# Tuning a minibinder against 5-hydroxyisourate hydrolase

The target, 5-hydroxyisourate hydrolase from Callorhinchus milii: MSIRRLQRVQDHFLTVKGKDSAACSMPTSPLTTHILNTAQGVPAASVAISISRLESQGWTEVAKGITNSDGRCPGLFTPQTFSAGTYKMQFETGDYWQSLQQSSVYPYVQIVFNISDVSQKYHIALLLSPFSYTTYRGS

The starting binder, 75 residues long: GDDDADPSRYFFLEIPWRAYLDDGPGPVDLTSVFAVREPEDARDVLRVLLQVFPDARFRAWLRDAQGNLVAYYRQ

Predicted starting complex, target first:
């Protein structure tokens, strides 16, 4: 089962993504995400996301949102709130699968990463199935 | 059934890997996690990963539901 989903990941990735830069002036988001439901071949809409930064007393939530119909969450950060540090994105994937009345095994997915160069943009892709997930930084 | 969602019935295979995903200019770093029923299934996952992405380079850790390391693989 999950093996064939890896093959669908390849096929899906190869068919993406002629995004245009709507070259929007400012502000542009330095941290973006895109979530795909690879079991059904669709964007994962209505996934709750929280983002926390590691501070001296632990994790501090610095943003949250919900994915739109394209599986994206525009406007999570602005340049004025973006700083170097260790970040954690948490995706409420268990609730997502539950809303589709599908069994799954992960109650959520967390991705922890460092940002050292705030002038760069960071894109986190998440490919979901009920019993596996793949993440990468790209685009 | 209902038992399909019980995490104690699975082993968890974590795979940081790198591959070329299309005609793009360079490789992509990925992390995949699979829930598998038996340790033998982990080898099948890795075999198919290499069939689909022949240039993949990876290390992989298989853990039980309590987080104990059961096996380690590399390519």
């Amino acid at each position: 089962m999950s093996i064939r989903r890896l093959q669908r990941v390849q096929d899906h990735f190869l068919t993406v993504k002629g995004k245009d830069s709507a070259a929007c002036s400012m502000p542009t988001s330095p941290l973006t995400t895109h979530i795909l439901n690879t079991a059904q071949g669709v964007p994962a809409a209505s996934v709750a996301i929280s983002i926390s930064r590691l501070e001296s007393q632990g994790w501090t939530e610095v943003a949250k949102g919900i994915t739109n119909s394209d599986g994206r969450c525009p406007g999570l950060f602005t340049p004025q709130t973006f700083s170097a540090g260790t970040y954690k994105m948490q995706f409420e994937t268990g609730d997502y699968w539950q809303s589709l009345q599908q069994s799954s095994v992960y109650p959520y997915v967390q991705i922890v990463f460092n940002i050292s160069d705030v002038s760069q943009k960071y894109h986190i892709a998440l490919l979901l199935s009920p019993f596996s997930y793949t993440t990468y930084r790209g685009s | 059934g209902d038992d399909d969602a019980d995490p104690s019935r699975y082993f968890f295979l974590e795979i940081p890997w790198r591959a070329y995903l299309d005609d793009g200019p360079g490789p992509v770093d990925l992390t995949s996690v699979f829930a598998v029923r038996e340790p033998e299934d982990a080898r099948d996952v890795l075999r198919v990963l290499l069939q689909v992405f022949p240039d993949a380079r990876f290390r992989a850790w298989l853990r039980d539901a309590q987080g104990n390391l059961v096996a380690y693989y590399r390519q």

The site combines the target's N-terminal helix, its strand from Ser132 to Arg137, and neighbouring loops bearing Val105, Tyr106 and Phe131. The binder's second strand pairs with that strand through backbone hydrogen bonds, while its helix lies against the target's helix.

All structures and binding outcomes here are computed, and none is measured. Each variant is compared with the parent sequence, the best design up to that point.

## 1. P7A

Binder Pro7 sits in a loop, resting against target Val105. With alanine there, predicted affinity falls. Ala7 only grazes Val105, so the proline ring probably supplies useful nonpolar surface, and perhaps loop stiffness too. Pro7 stays.

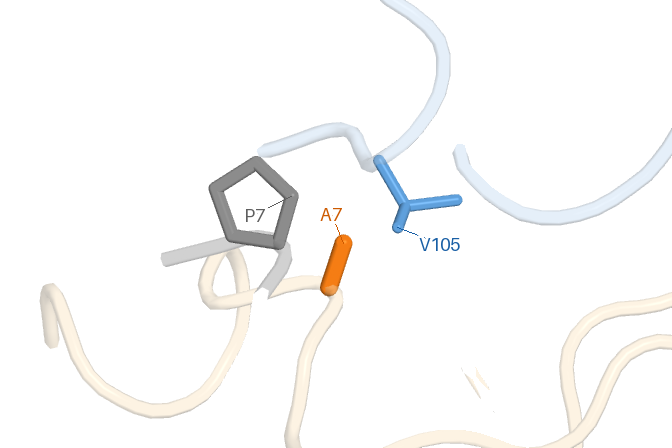
P7A beside target Val105, with the old side chain gray, the new one orange and target residues blue. Only one of the repeated predictions is pictured each time, with dashes for its possible hydrogen bonds; the text counts only contacts that most of the models share.

## 2. L21H

Leu21, in a binder loop, leans on Phe13 of the target helix. Predicted affinity falls sharply, and the replacement is dropped. The variant has no reliable pose to inspect, though a polar imidazole may be a poor partner for this hydrophobic spot.

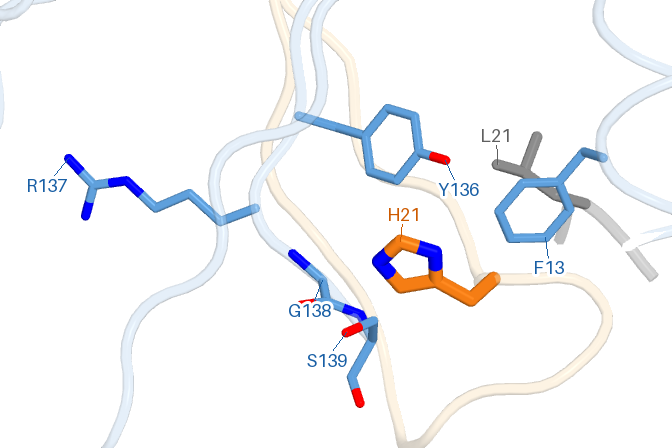
L21H laid onto the earlier pose, near target Phe13 and Tyr136.

## 3. P16L and D23L

Neither Pro16, in the binder's first strand, nor Asp23, in a loop, touches the target steadily. Predicted affinity rises, and the pair enters the parent sequence.

Leu16 still makes no steady contact, but Leu23 settles against target Phe13, Val16 and Tyr136. Binder Asp22 also gains a salt bridge to target Lys17, and binder Phe53 reaches target Val9. Covering that nonpolar patch is a plausible explanation, although Leu16 could contribute through the fold.

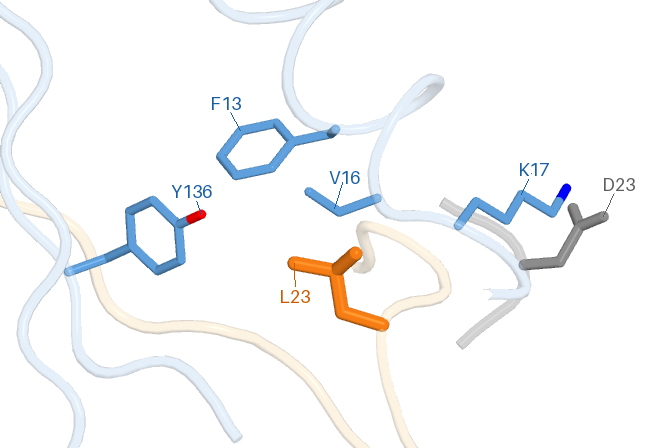
D23L among target Phe13, Val16, Lys17 and Tyr136, with the old binder laid onto the new pose.

## 4. L49Y

Leu49, on the binder helix, just brushes target Leu6. Tyrosine brings a large fall in predicted affinity and is rejected. Its ring does engage Leu6, but binder Phe53 loses target Val9 and Phe13, and binder Asp22 no longer packs against target Lys17. The extra bulk seems to disturb the fit around it.

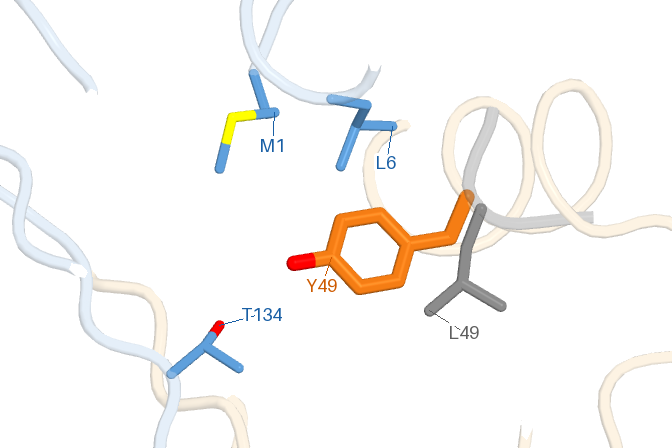
L49Y with target Met1, Leu6 and Thr134.

## 5. D4S

Asp4, in the binder's N-terminal loop, makes glancing contact with target Phe131. Predicted affinity is essentially unchanged, so the parent sequence stands. Ser4 only skims target Ser103 and Phe131, suggesting a peripheral position. Gains elsewhere, including a hydrogen bond from binder Asp2 to target Ser103, bring no net benefit.

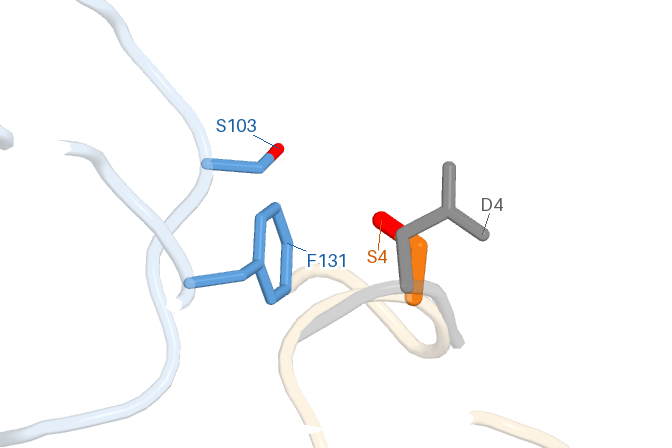
D4S near target Ser103 and Phe131.

## 6. S32T

Ser32, on the binder's pairing strand, both hydrogen-bonds to target Thr134 and nestles against it. Predicted affinity falls, and serine is retained. Thr32 keeps the hydrogen bond but loses the close packing, perhaps because its added methyl group is awkward to accommodate.

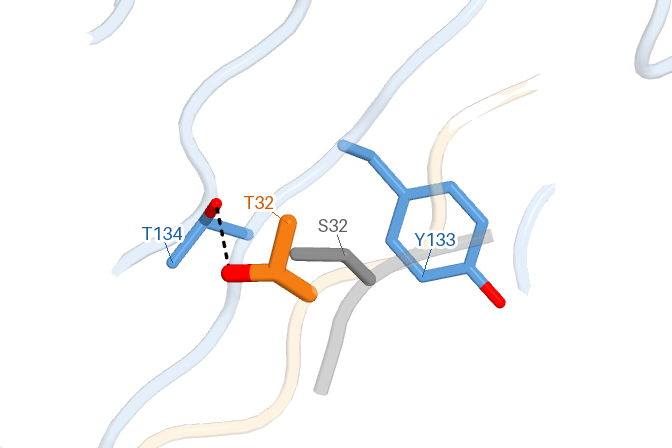
S32T opposite target Tyr133 and Thr134.

## 7. L23D and V28F

Binder Leu23 covers target Phe13, Val16 and Tyr136, and binder Val28 also contacts Tyr136. Together these replacements lower predicted affinity, and neither is kept.

Phe28 still meets Tyr136. Asp23 gives up the nonpolar patch for a salt bridge to target Lys17, while binder Asp22 loses its own bridge to that lysine. This fits the idea that leucine helps at 23, but the phenylalanine may share the blame.

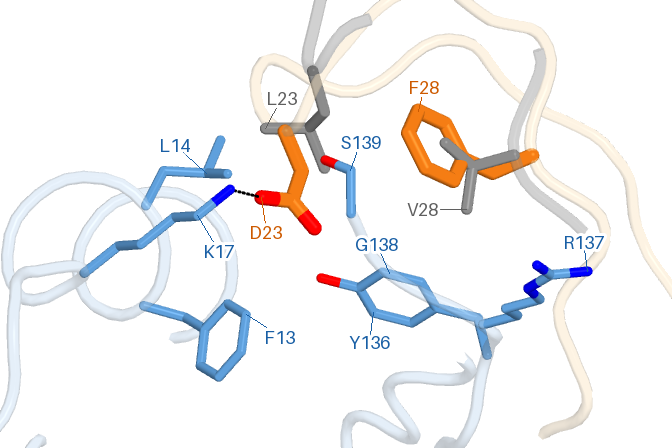
L23D and V28F, with target residues including Phe13, Lys17 and Tyr136.

## 8. L21F and T31S

Binder Leu21 contacts target Phe13, and binder Thr31 pairs through its backbone with target Thr135. The variant holds level in predicted affinity and is not adopted.

Phe21 reaches target Phe13 and Leu14, and Ser31 preserves the backbone bond. Binder Val52 gains contacts with the target helix, while the salt bridge from binder Asp22 to target Lys17 disappears. Position 21 apparently accepts a nonpolar ring more readily than histidine, though gains and losses may be cancelling.

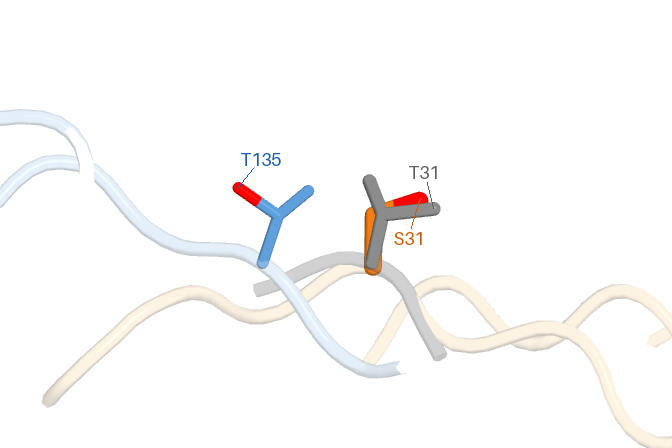
T31S across from target Thr135.

## 9. D22S and T31D

Binder Asp22 forms its salt bridge with target Lys17, and binder Thr31 is backbone-bonded to target Thr135. Here predicted affinity falls steeply, leaving the parent sequence in place.

Ser22 only grazes the target helix, while Asp31 keeps the backbone bond. The lost bridge may matter, yet variant 8 loses it without net cost. Aspartate, a poor strand former, could also be responsible.

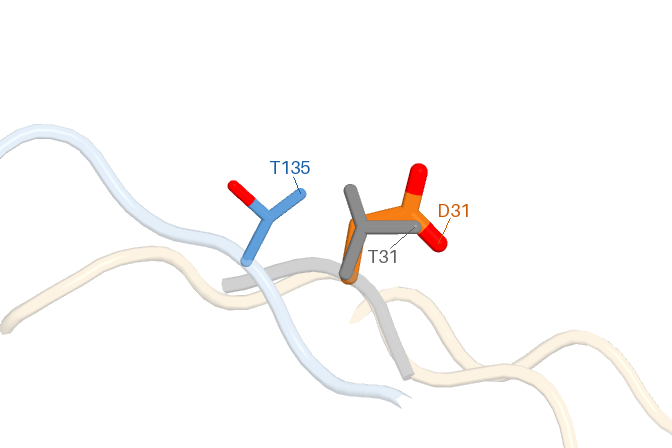
T31D next to target Thr135.

## 10. A35P

Ala35, on the binder's pairing strand, touches target Phe131 and shares a backbone hydrogen bond with it. The result is a large fall in predicted affinity, and proline is discarded. Pro35 contacts target Phe131 and Ser132, but the hydrogen bond is gone, and binder Tyr10 loses Phe131. Proline has no amide hydrogen to donate, which probably breaks the pairing here.

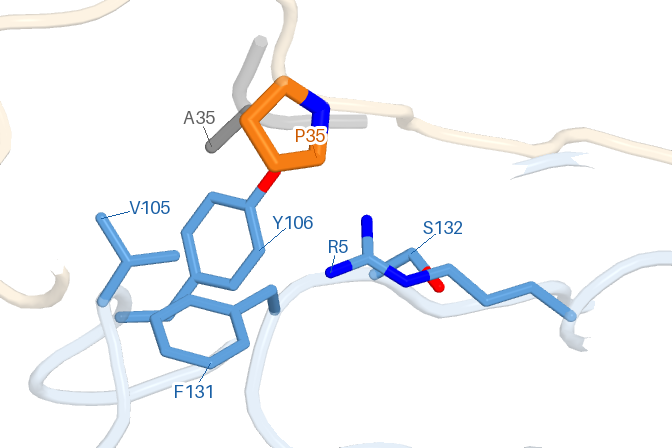
A35P with target Val105, Tyr106, Phe131 and Ser132.

## 11. Y10F and F34W

Binder Tyr10 lies against target Phe131, and binder Phe34 against target Leu6 and Ser132. Predicted affinity hardly moves, and both original residues remain. Phe10 adds target Val105, and Trp34 adds target Ser2 and Arg5. These positions seem to tolerate other aromatics, without the broader contact paying off.

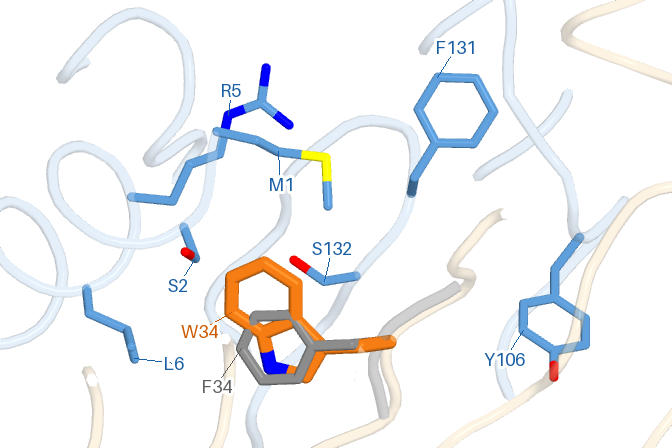
F34W among target residues including Ser2, Arg5, Leu6 and Ser132.

## 12. P7I and F53I

Binder Pro7 now touches target Val105 only lightly, whereas binder Phe53 spreads over target Val9, Gln10 and Phe13. Predicted affinity falls a long way, and the pair is set aside. No dependable pose emerges. Losing the broad aromatic ring could be costly, but variant 1 shows that position 7 is sensitive too.

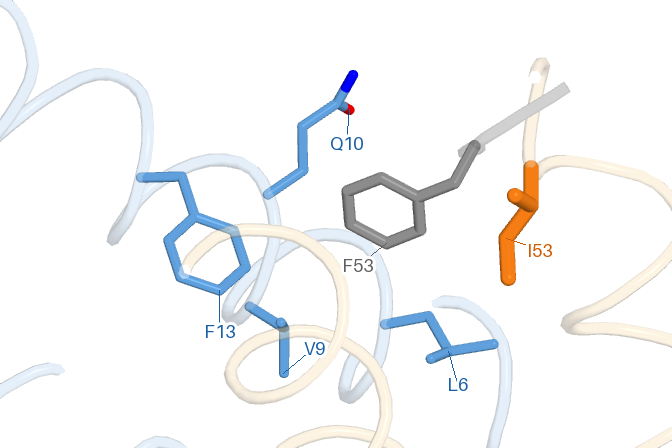
F53I laid onto the earlier pose, beside target Leu6, Val9, Gln10 and Phe13.

## 13. A35F

Binder Ala35 offers target Phe131 a backbone hydrogen bond and a methyl group. With phenylalanine, predicted affinity rises, and this variant becomes the parent sequence.

Phe35 keeps the bond and extends across target Val105, Tyr106 and Phe131. Binder Phe12 and Val33 give up their contacts with that patch, so the ring seems to cover it more effectively than they did, while preserving the pairing that proline disrupts.

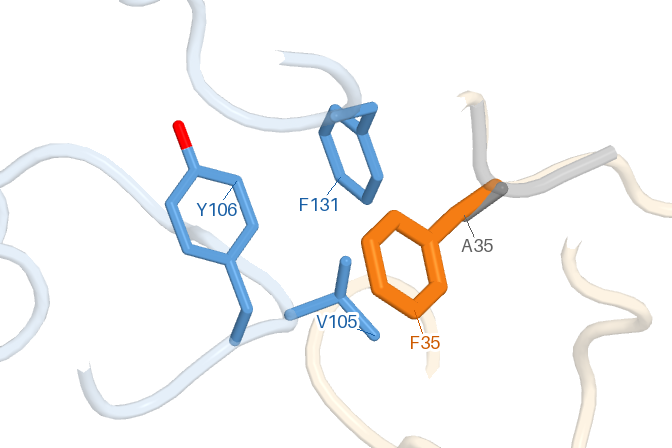
A35F against target Val105, Tyr106 and Phe131.

## 14. G24E

Gly24, in a binder loop, has no steady target contact. Predicted affinity rises with glutamate, which is carried forward.

Glu24 lies along target Tyr136 and hydrogen-bonds to target Ser139, including its backbone. The pose also shifts: binder Trp17 takes over target Phe13 from binder Leu21 and Leu23, and binder Asp2 forms a salt bridge with target Arg5. The gain may reflect both the new polar anchor and this resettling.

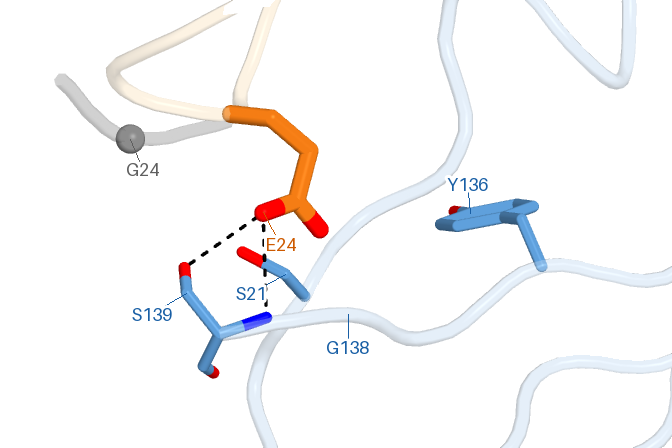
G24E near target Ser21, Tyr136 and Ser139, with the old binder laid onto the new pose.

## 15. V33I

Binder Val33 pairs with the backbone of target Tyr133 and rests against that residue. Isoleucine leaves predicted affinity about the same, so valine stays. Ile33 keeps both interactions, as suits another β-branched residue. Binder Asp2 loses its bridge to target Arg5, suggesting that this bridge contributes little.

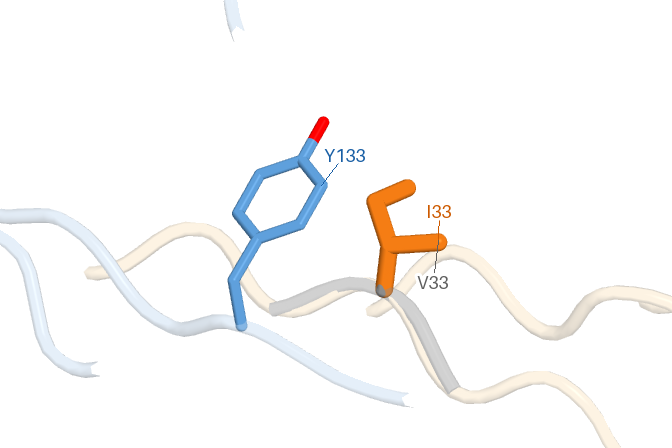
V33I alongside target Tyr133.

## 16. E24Q

Binder Glu24 contacts target Tyr136 and hydrogen-bonds to target Ser139. There is no appreciable change in predicted affinity, and glutamate is retained. Gln24 still bonds to Ser139 and adds a hydrogen bond to target Ser21. Reach and hydrogen bonding therefore seem to matter more than negative charge.

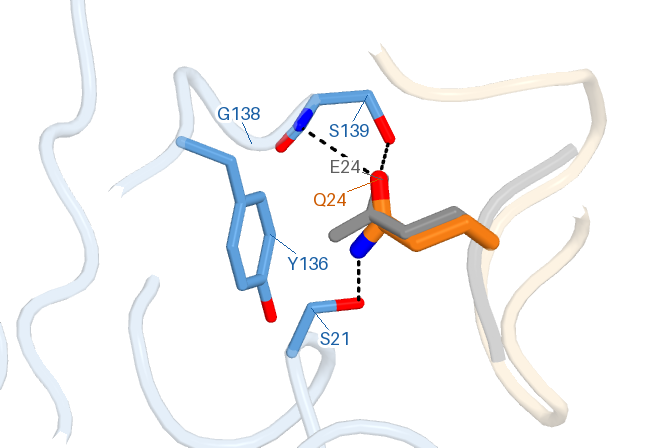
E24Q with target Ser21, Tyr136, Gly138 and Ser139.

## The resulting design

The best design is variant 14, which carries P16L, D23L, G24E and A35F. Its predicted affinity is far above that of the starting binder, and its interface is modelled with confidence.

Its sequence: GDDDADPSRYFFLEILWRAYLDLEPGPVDLTSVFFVREPEDARDVLRVLLQVFPDARFRAWLRDAQGNLVAYYRQ

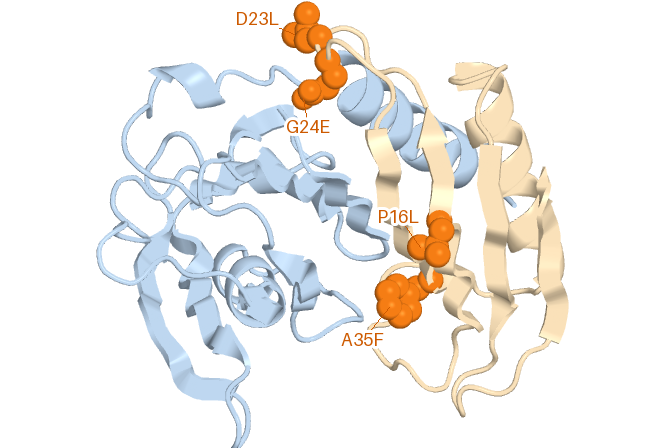
The final complex, with the target pale blue, the binder pale orange and side chains that differ from the start as orange spheres.

## What this target wants

The predictions favor an intact binder strand, with positions 31, 33 and 35 backbone-bonded to target Thr135, Tyr133 and Phe131. Along it they prefer serine at 32, accept valine or isoleucine at 33 and an aromatic at 34, and reward phenylalanine at 35 over target Val105 and Tyr106.

They also favor nonpolar cover for target Phe13 and its helix, supplied in the final pose by binder Trp17, Phe34, Val45, Leu49, Val52 and Phe53. Binder Leu21, Val28 and Leu30 surround target Tyr136. A long hydrogen-bonding side chain at binder position 24, glutamate or glutamine, suits target Ser139. Binder Asp22 complements target Lys17, although its separate value is unresolved. Leucine at 16 and 23 helps as a pair, even though Leu23 ends up against target Asp20, away from its earlier nonpolar patch.

In the binder, the predictions argue against alanine at 7, histidine at 21, threonine at 32, proline at 35 and tyrosine at 49. L23D with V28F, D22S with T31D, and P7I with F53I are disfavored as pairs. Added contacts alone are a poor guide, since several variants gain them with no rise in predicted affinity.